# Substitutions in a nanobody directed at a Spirochaetaceae HMA domain-containing protein

The starting design was a nanobody (VHH) of 115 residues that had no reliably defined position on its target, an HMA domain-containing protein from Spirochaetaceae. All structures and changes in binding described here came from computation, and none was measured.

The target sequence, possibly a single domain of the protein, was: MLFKKKESKNEPIIETKQALLDVDGATCTSCVYTIEHVGRKMKGVKECYVDRNTSQIQLEYDGEQSTLDDIIQLVDKIGYTAVVNQADLSSLDNDQ

The starting nanobody sequence was: QVQLVESGGGLVQAGGSLRLSCAASGFTDDDYVMYWYRQAPGKEREWVAAIAIGDGSAEYADSVKGRFTISRDNAKNTVYLQMNSLKPEDTAVYYCYVFDLEEYWGQGTQVTVSA

Structure prediction before any mutation:
Amino acid sequence: MLFKKKESKNEPIIETKQALLDVDGATCTSCVYTIEHVGRKMKGVKECYVDRNTSQIQLEYDGEQSTLDDIIQLVDKIGYTAVVNQADLSSLDNDQ
Amino acid sequence: QVQLVESGGGLVQAGGSLRLSCAASGFTDDDYVMYWYRQAPGKEREWVAAIAIGDGSAEYADSVKGRFTISRDNAKNTVYLQMNSLKPEDTAVYYCYVFDLEEYWGQGTQVTVSA
Repeated sequence: MLFKKKESKNEPIIETKQALLDVDGATCTSCVYTIEHVGRKMKGVKECYVDRNTSQIQLEYDGEQSTLDDIIQLVDKIGYTAVVNQADLSSLDNDQ
Repeated sequence: QVQLVESGGGLVQAGGSLRLSCAASGFTDDDYVMYWYRQAPGKEREWVAAIAIGDGSAEYADSVKGRFTISRDNAKNTVYLQMNSLKPEDTAVYYCYVFDLEEYWGQGTQVTVSA
């Protein structure tokens, strides 16, 4: 039996996941620019958007806790506190 | 190595103007935000203005809107803070700041506004 054709690009299947982080007091425009611009450069982050109306970070990332921790640390360094909002995301276990 | 160097501070009478400069070196791209902060004696450091180097978008603290203008000259890797209609409460050490994976602060430049 000869080799079957592999589904073989060897590219990893990159699953991205979404997270919301609640930010205490993040109404400052400079904070929004910093979180978005620096957040997008962090390892494992695909998208980083701050909704000023809800004071939440909308994150598309690699699903690793270390990536969330890095975002939390970024927010802490600029003088605020971020907490992962688990209410909706933990109830939506859609990734297999 | 990233370095930020402020200049242009000094003594000015109320109603006067100054232009601060922040010269940046060691960045590998122009996709960062430059901030001005200030710290008056006995007070916490406070944000004043910011500019995104890549597209020139600017923002200001309410206390300086309409009086201060932040701008950039990317050919010189320099950000400016034009300060008009200065008040004694603008007296502070002014710092430029970048957070791009690491924090970078300048050494500060003193602005003193006499009544």

Residues were numbered sequentially along each chain, without an antibody numbering scheme. Each variant was made from the best design available at that point, termed the incumbent, and compared with it.

## Tyr97Arg

The Tyr97Arg substitution gave a nanobody predicted to bind about as tightly as the incumbent. It exchanged an aromatic side chain at the base of CDR3 for a flexible, positively charged one. Neither design could be placed reliably on the target, so no contacts were available to explain the result, and the starting design remained the incumbent.

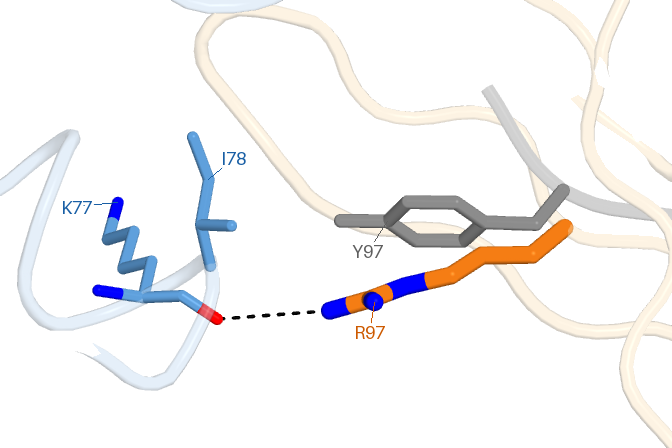
Tyr97Arg is shown with the old side chain in gray, the new one in orange, and target residues Lys77 and Ile78 in blue. The close-ups each come from a single predicted structure, whose polar contacts are dashed; a bond that most other predictions lack is treated as absent in the text.

## Val33Asn

With Val33Asn, predicted affinity diminished relative to the incumbent. A branched hydrophobic side chain in CDR1 became a polar amide of similar size. The loss of nonpolar surface may have mattered, but the binding geometry was uncertain both before and after, and the cost could not be traced to a contact. Valine was kept.

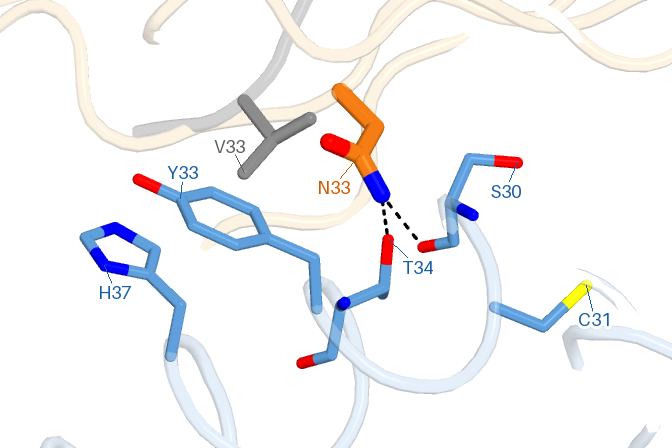
Val33Asn is shown with target residues Ser30, Cys31, Tyr33, Thr34 and His37.

## Ala52Asp

Judged against the incumbent, the Ala52Asp variant had a far firmer predicted hold on the target. Whereas the alanine design had lacked a defined placement, the variant settled against a helical surface. Its new aspartate, in CDR2, made a backbone hydrogen bond with target Tyr33, a hydrogen bond with target His37 and a salt bridge with target Lys41.

The spacing of these target residues put them on the same face of a helix. A carboxylate can accept a hydrogen bond from histidine and pair with the charge of lysine, neither of which is possible for the methyl group of alanine, and this probably anchored the loop. The Ala52Asp variant became the incumbent.

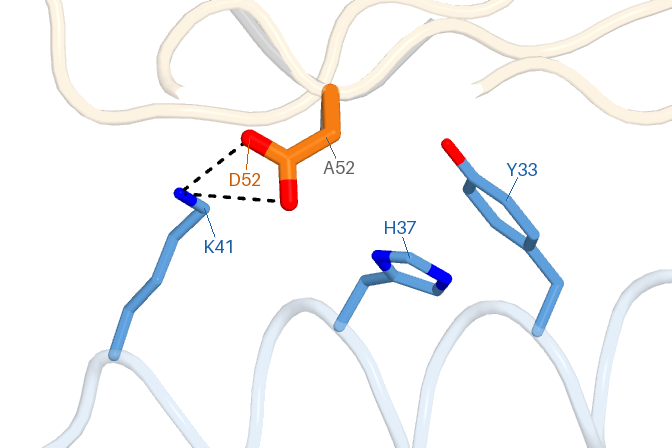
Ala52Asp is shown with target Tyr33, His37 and Lys41, with the old binder laid onto the new pose.

## Ser57Gly

When Ser57Gly was evaluated, the resulting nanobody was predicted to bind far more loosely than the incumbent. Ser57, in the binder's CDR2, had made a backbone hydrogen bond with target Tyr33; with glycine, the complex no longer had a dependable arrangement. Glycine can still form backbone hydrogen bonds, so a plausible cause was added flexibility in the loop that also carried Asp52. The substitution was discarded.

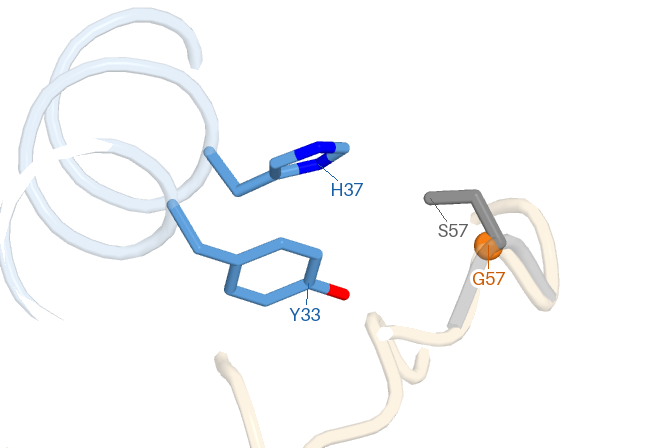
Ser57Gly is shown with target Tyr33 and His37, with the variant laid onto the earlier design's pose.

## Met34Val

With Met34Val, predicted affinity stayed at about the incumbent's level. Neither methionine nor the shorter, branched valine made persistent contact with the target from this CDR1 position. The neutral result was consistent with an exchange of hydrophobic residues outside the contact surface, and methionine was retained.

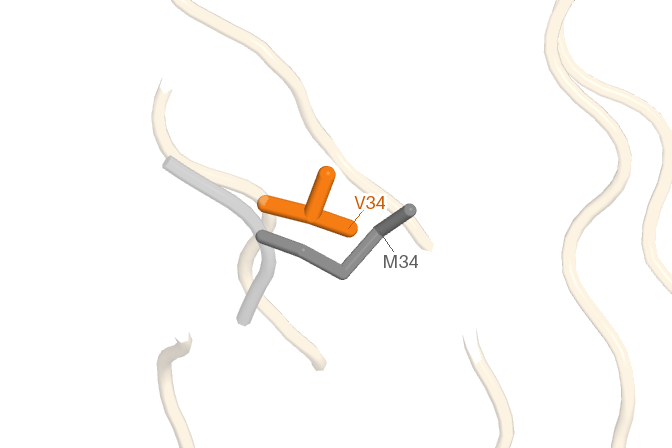
Met34Val is shown alone, as no target residue was close enough to be drawn.

## Val33Ile

Compared with the incumbent, the Val33Ile variant had a far looser modelled grip on the target. The binder's Val33 had rested against target His37 and Val38, and the isoleucine variant could not be positioned with confidence. Isoleucine preserves the branching and hydrophobicity of valine while adding only a methylene group, which suggested a closely fitted site. Together with the asparagine result, although that came from the starting background, this implied that both size and nonpolar character mattered. Valine again stayed.

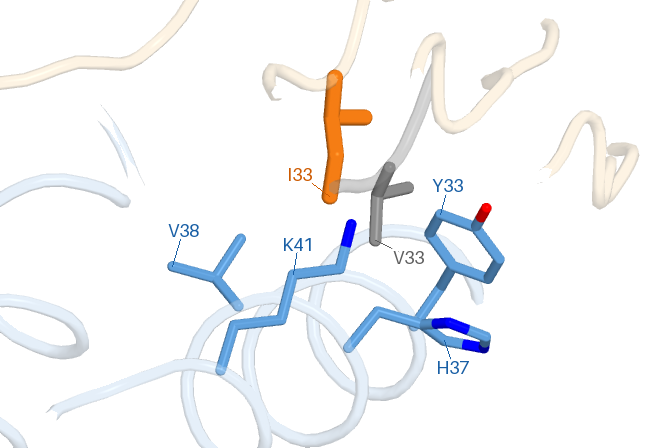
Val33Ile is shown with target Tyr33, His37, Val38 and Lys41.

## Asp52Tyr

The Asp52Tyr substitution produced a nanobody expected to bind far more weakly than the incumbent. The aspartate's hydrogen bonds with target Tyr33 and His37 and its salt bridge with target Lys41 gave way to an uncertain binding geometry. Tyrosine can form hydrogen bonds, but it is neutral and much larger, so it probably could not replace a compact charge beside the helix. Aspartate was kept.

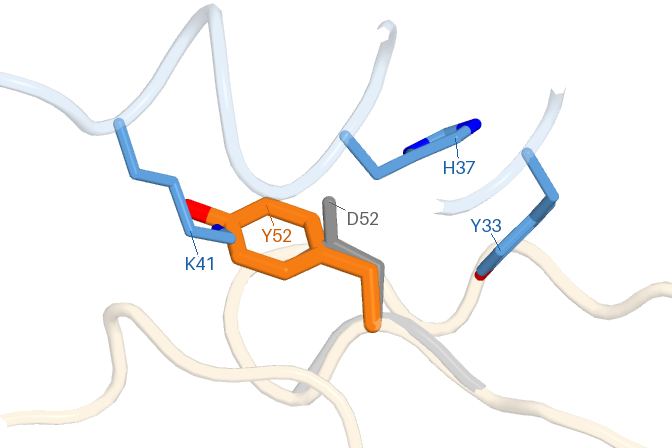
Asp52Tyr is shown with target Tyr33, His37 and Lys41, with the variant superimposed on the earlier design's pose.

## Ala50Pro

For Ala50Pro, computed affinity fell below that of the incumbent. Proline lay against target Tyr33 just as alanine had, but the nanobody shifted on the target. Because proline restricts the backbone and lacks an amide hydrogen, it may have distorted the start of CDR2 even while preserving the local contact. It was not carried forward.

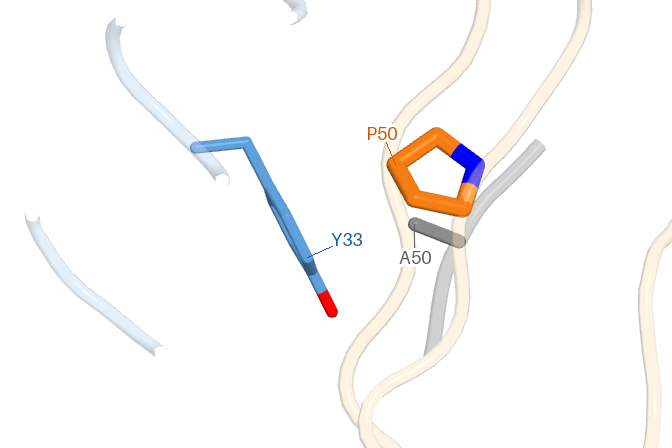
Ala50Pro is shown with target Tyr33.

## Phe99Tyr

Set against the incumbent, the Phe99Tyr variant was predicted to hold the target far less firmly. Phe99, in the binder's CDR3, had packed against target Thr34, Leu74 and Lys77. Tyrosine kept the contacts with Leu74 and Lys77 but lost that with Thr34, and the nanobody moved.

In the new arrangement, binder Asp100 and Glu103 formed salt bridges with target Lys41 and Lys77, respectively, and binder Leu101 leaned on target Lys41. However, binder Asp31 lost its salt bridge with target Lys41, binder Val33 parted from target Val38, and binder Asp52 lost its backbone hydrogen bond with target Tyr33. The added hydroxyl was perhaps hard to accommodate in a largely nonpolar site, and the new interactions apparently did not compensate. Phenylalanine was retained.

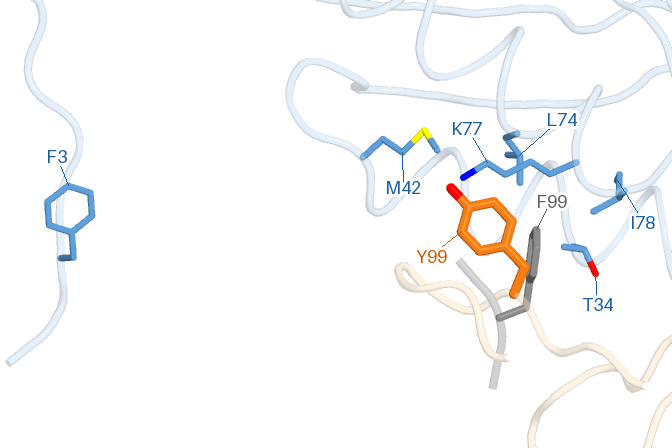
Phe99Tyr is shown with target Phe3, Thr34, Met42, Leu74, Lys77 and Ile78.

## Leu101Gly

When Leu101Gly was evaluated, the resulting nanobody was predicted to bind more tightly than the incumbent. The CDR3 leucine had made a backbone hydrogen bond with target Lys77, whereas glycine only grazed Met1, Leu2 and Phe3 in the target's N-terminal loop. Gains appeared elsewhere: binder Asp29 formed a salt bridge with target Lys5, binder Asp31 made a backbone hydrogen bond with the same lysine, and binder Asp52 packed against target His37.

The benefit therefore seemed indirect. Removing the leucine side chain may have made room for the target's N-terminal segment, or allowed CDR3 to adjust around it. This variant, carrying Ala52Asp/Leu101Gly, became the incumbent.

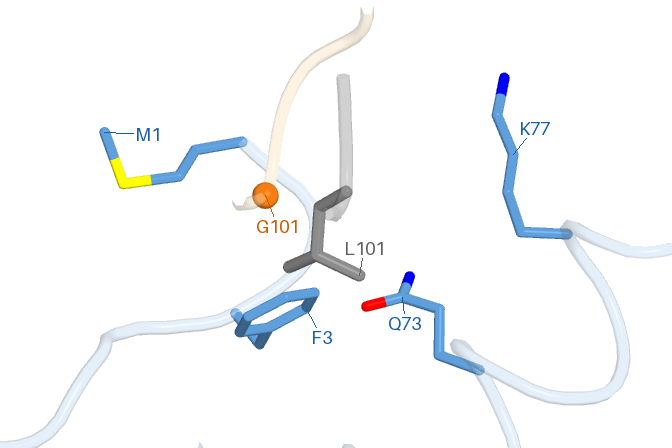
Leu101Gly is shown with target Met1, Phe3, Gln73 and Lys77.

## Ala50Tyr

With Ala50Tyr, predicted affinity dropped far below the incumbent's. The binder's alanine had sat against target Tyr33, and its replacement left no well-defined complex. Although aromatic rings can stack favorably, they need room to do so, and a space suited to a methyl group probably could not admit a phenol ring. The incumbent was unchanged.

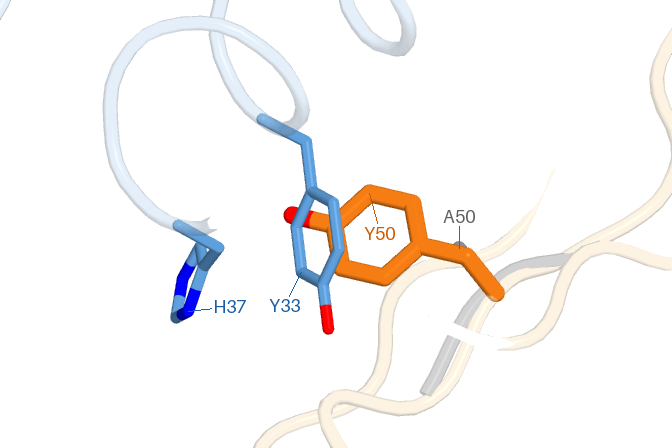
Ala50Tyr is shown with target Tyr33 and His37, with the variant overlaid on the earlier design's pose.

## Asp52Gly

Judged against the incumbent, the Asp52Gly variant had a much weaker computed hold on the target. The aspartate had engaged target Tyr33, His37 and Lys41, and without its side chain the nanobody's placement became unreliable. Glycine adds no bulk, so crowding could not be the common explanation for this result and that of tyrosine. Loss of the carboxylate was the likelier shared cause, and aspartate stayed.

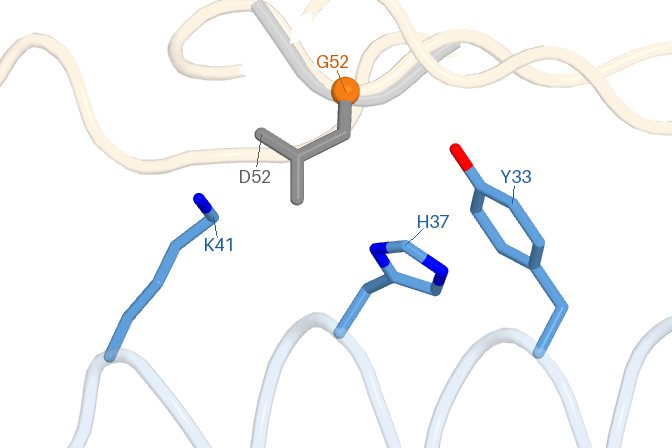
Asp52Gly is shown with target Tyr33, His37 and Lys41, with the variant laid onto the earlier design's pose.

## Phe99Trp

The Phe99Trp substitution yielded a nanobody predicted to bind more loosely than the incumbent. In this background, binder Phe99 contacted target Phe3, Leu74 and Lys77. Tryptophan preserved these contacts and also reached target Val38, so the contacts alone did not explain the decline. Like tyrosine, it adds both bulk and a polar group, which suggested that the site preferred a smaller, wholly nonpolar ring. It was not adopted.

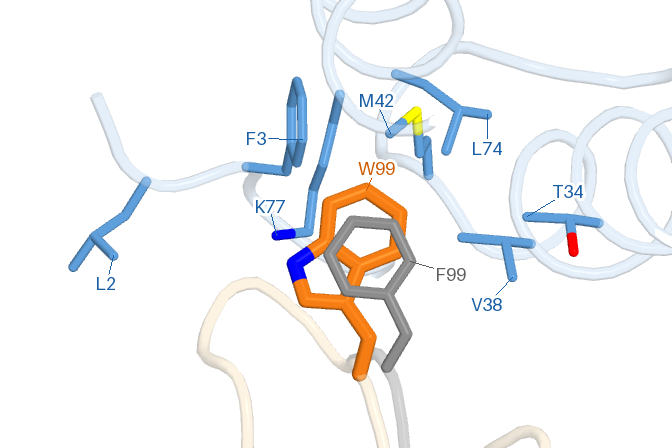
Phe99Trp is shown with target residues including Phe3, Val38, Leu74 and Lys77.

## Ser57His

For Ser57His, modelled affinity was greatly diminished relative to the incumbent. Serine had supplied a backbone hydrogen bond with target Tyr33, whereas the histidine variant had no trustworthy orientation on the target. The imidazole ring may have crowded the interface or altered the shape of CDR2. Since glycine had also fared badly, the position appeared to tolerate neither removal of its side chain nor a bulky replacement. Serine was kept.

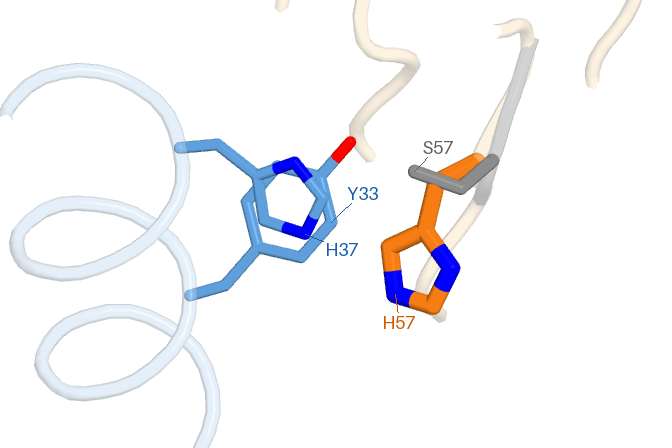
Ser57His is shown with target Tyr33 and His37, with the variant superimposed on the earlier design's pose.

## Asp52Met

Relative to the incumbent, the Asp52Met variant was expected to grip the target far more loosely. The polar network with target Tyr33, His37 and Lys41 was replaced by no clear mode of binding. Methionine is flexible and can pack against many surfaces, but it cannot form a salt bridge. The result supported the inference that this position depended on the charge and hydrogen bonding of aspartate, which was retained.

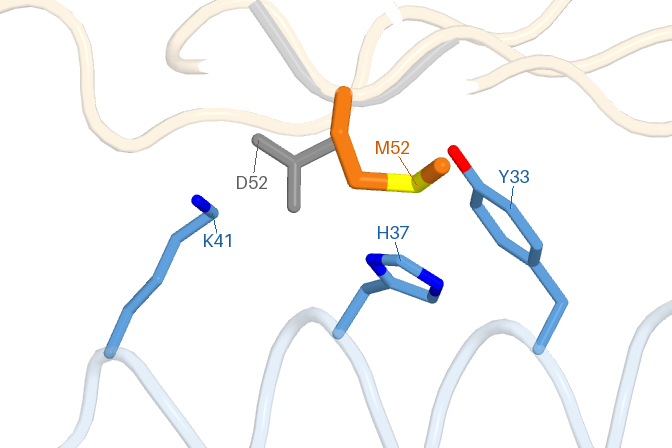
Asp52Met is shown with target Tyr33, His37 and Lys41, with the variant overlaid on the earlier design's pose.

## Ala50His

When Ala50His was evaluated, the resulting nanobody was predicted to bind far less tightly than the incumbent. Where alanine had packed against target Tyr33, histidine left the complex poorly defined, as tyrosine had. Both aromatic replacements were more damaging than the compact proline, which pointed to limited space at this position. Alanine remained.

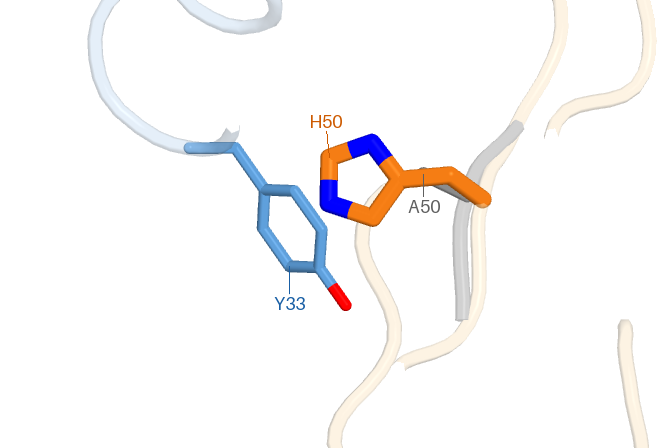
Ala50His is shown with target Tyr33, with the variant laid onto the earlier design's pose.

## Tyr35Gly

With Tyr35Gly, computed affinity fell far short of the incumbent's. Tyr35, in the binder's CDR1, had formed a hydrogen bond with target Thr34, and the glycine variant could not be placed reliably. The substitution removed the hydroxyl and the ring together while freeing the backbone, so the loss could not be assigned to the hydrogen bond alone. Tyrosine was kept.

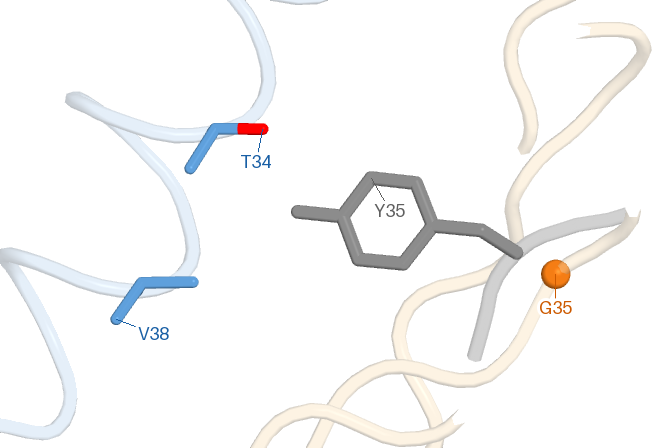
Tyr35Gly is shown with target Thr34 and Val38.

## The Ala52Asp/Leu101Gly design

The best design overall carried Ala52Asp/Leu101Gly and was predicted to bind far better than the starting nanobody, although its interface was modelled with only moderate confidence.

Its sequence was: QVQLVESGGGLVQAGGSLRLSCAASGFTDDDYVMYWYRQAPGKEREWVAAIDIGDGSAEYADSVKGRFTISRDNAKNTVYLQMNSLKPEDTAVYYCYVFDGEEYWGQGTQVTVSA

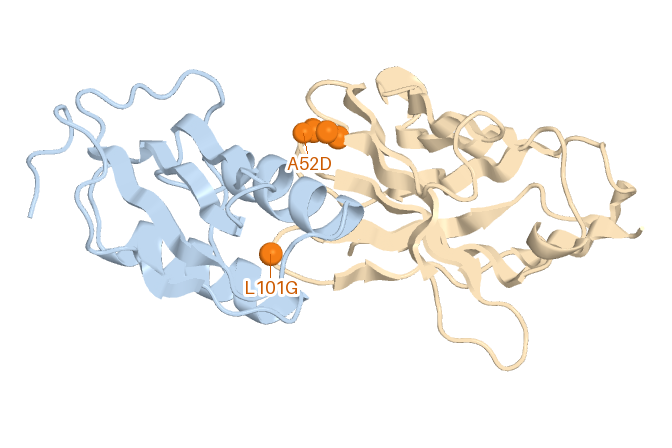
The whole final complex is shown with the target in pale blue, the binder in pale orange and the Ala52Asp/Leu101Gly substitutions as orange spheres.

## What the predictions favored

Above all, the predictions favored a short, negatively charged side chain at binder position 52, facing target Tyr33, His37 and Lys41. Alanine, glycine, methionine and tyrosine were all far poorer than aspartate. Around this anchor they favored small residues, with binder Ala50 and Ser57 beside target Tyr33 and the nonpolar binder Val33 against target Tyr33, His37 and Val38. Larger residues were preferred at binder position 35, where tyrosine hydrogen-bonded to target Thr34, and at position 99, where phenylalanine met target Phe3, Leu74 and Lys77. Glycine was favored over leucine at binder position 101, apparently for the contacts it permitted elsewhere.

Acidic binder residues also complemented the target's lysines: Asp29 and Asp100 paired with Lys5, Asp31 with Lys41, and Glu103 with Lys77. The binder's framework Trp47 lay against target Thr29 and Ser30, and its Glu59 against target Thr29 and Tyr33. None of these binder positions was varied, so their individual contributions remained unknown.

The predictions argued against removing the charge at binder position 52, adding bulk at 33, 50, 57 or 99, placing proline at 50, or introducing glycine at 35 or 57. Even the conservative Val33Ile and Phe99Tyr carried large predicted penalties, suggesting that this surface required a close match in shape as well as in charge.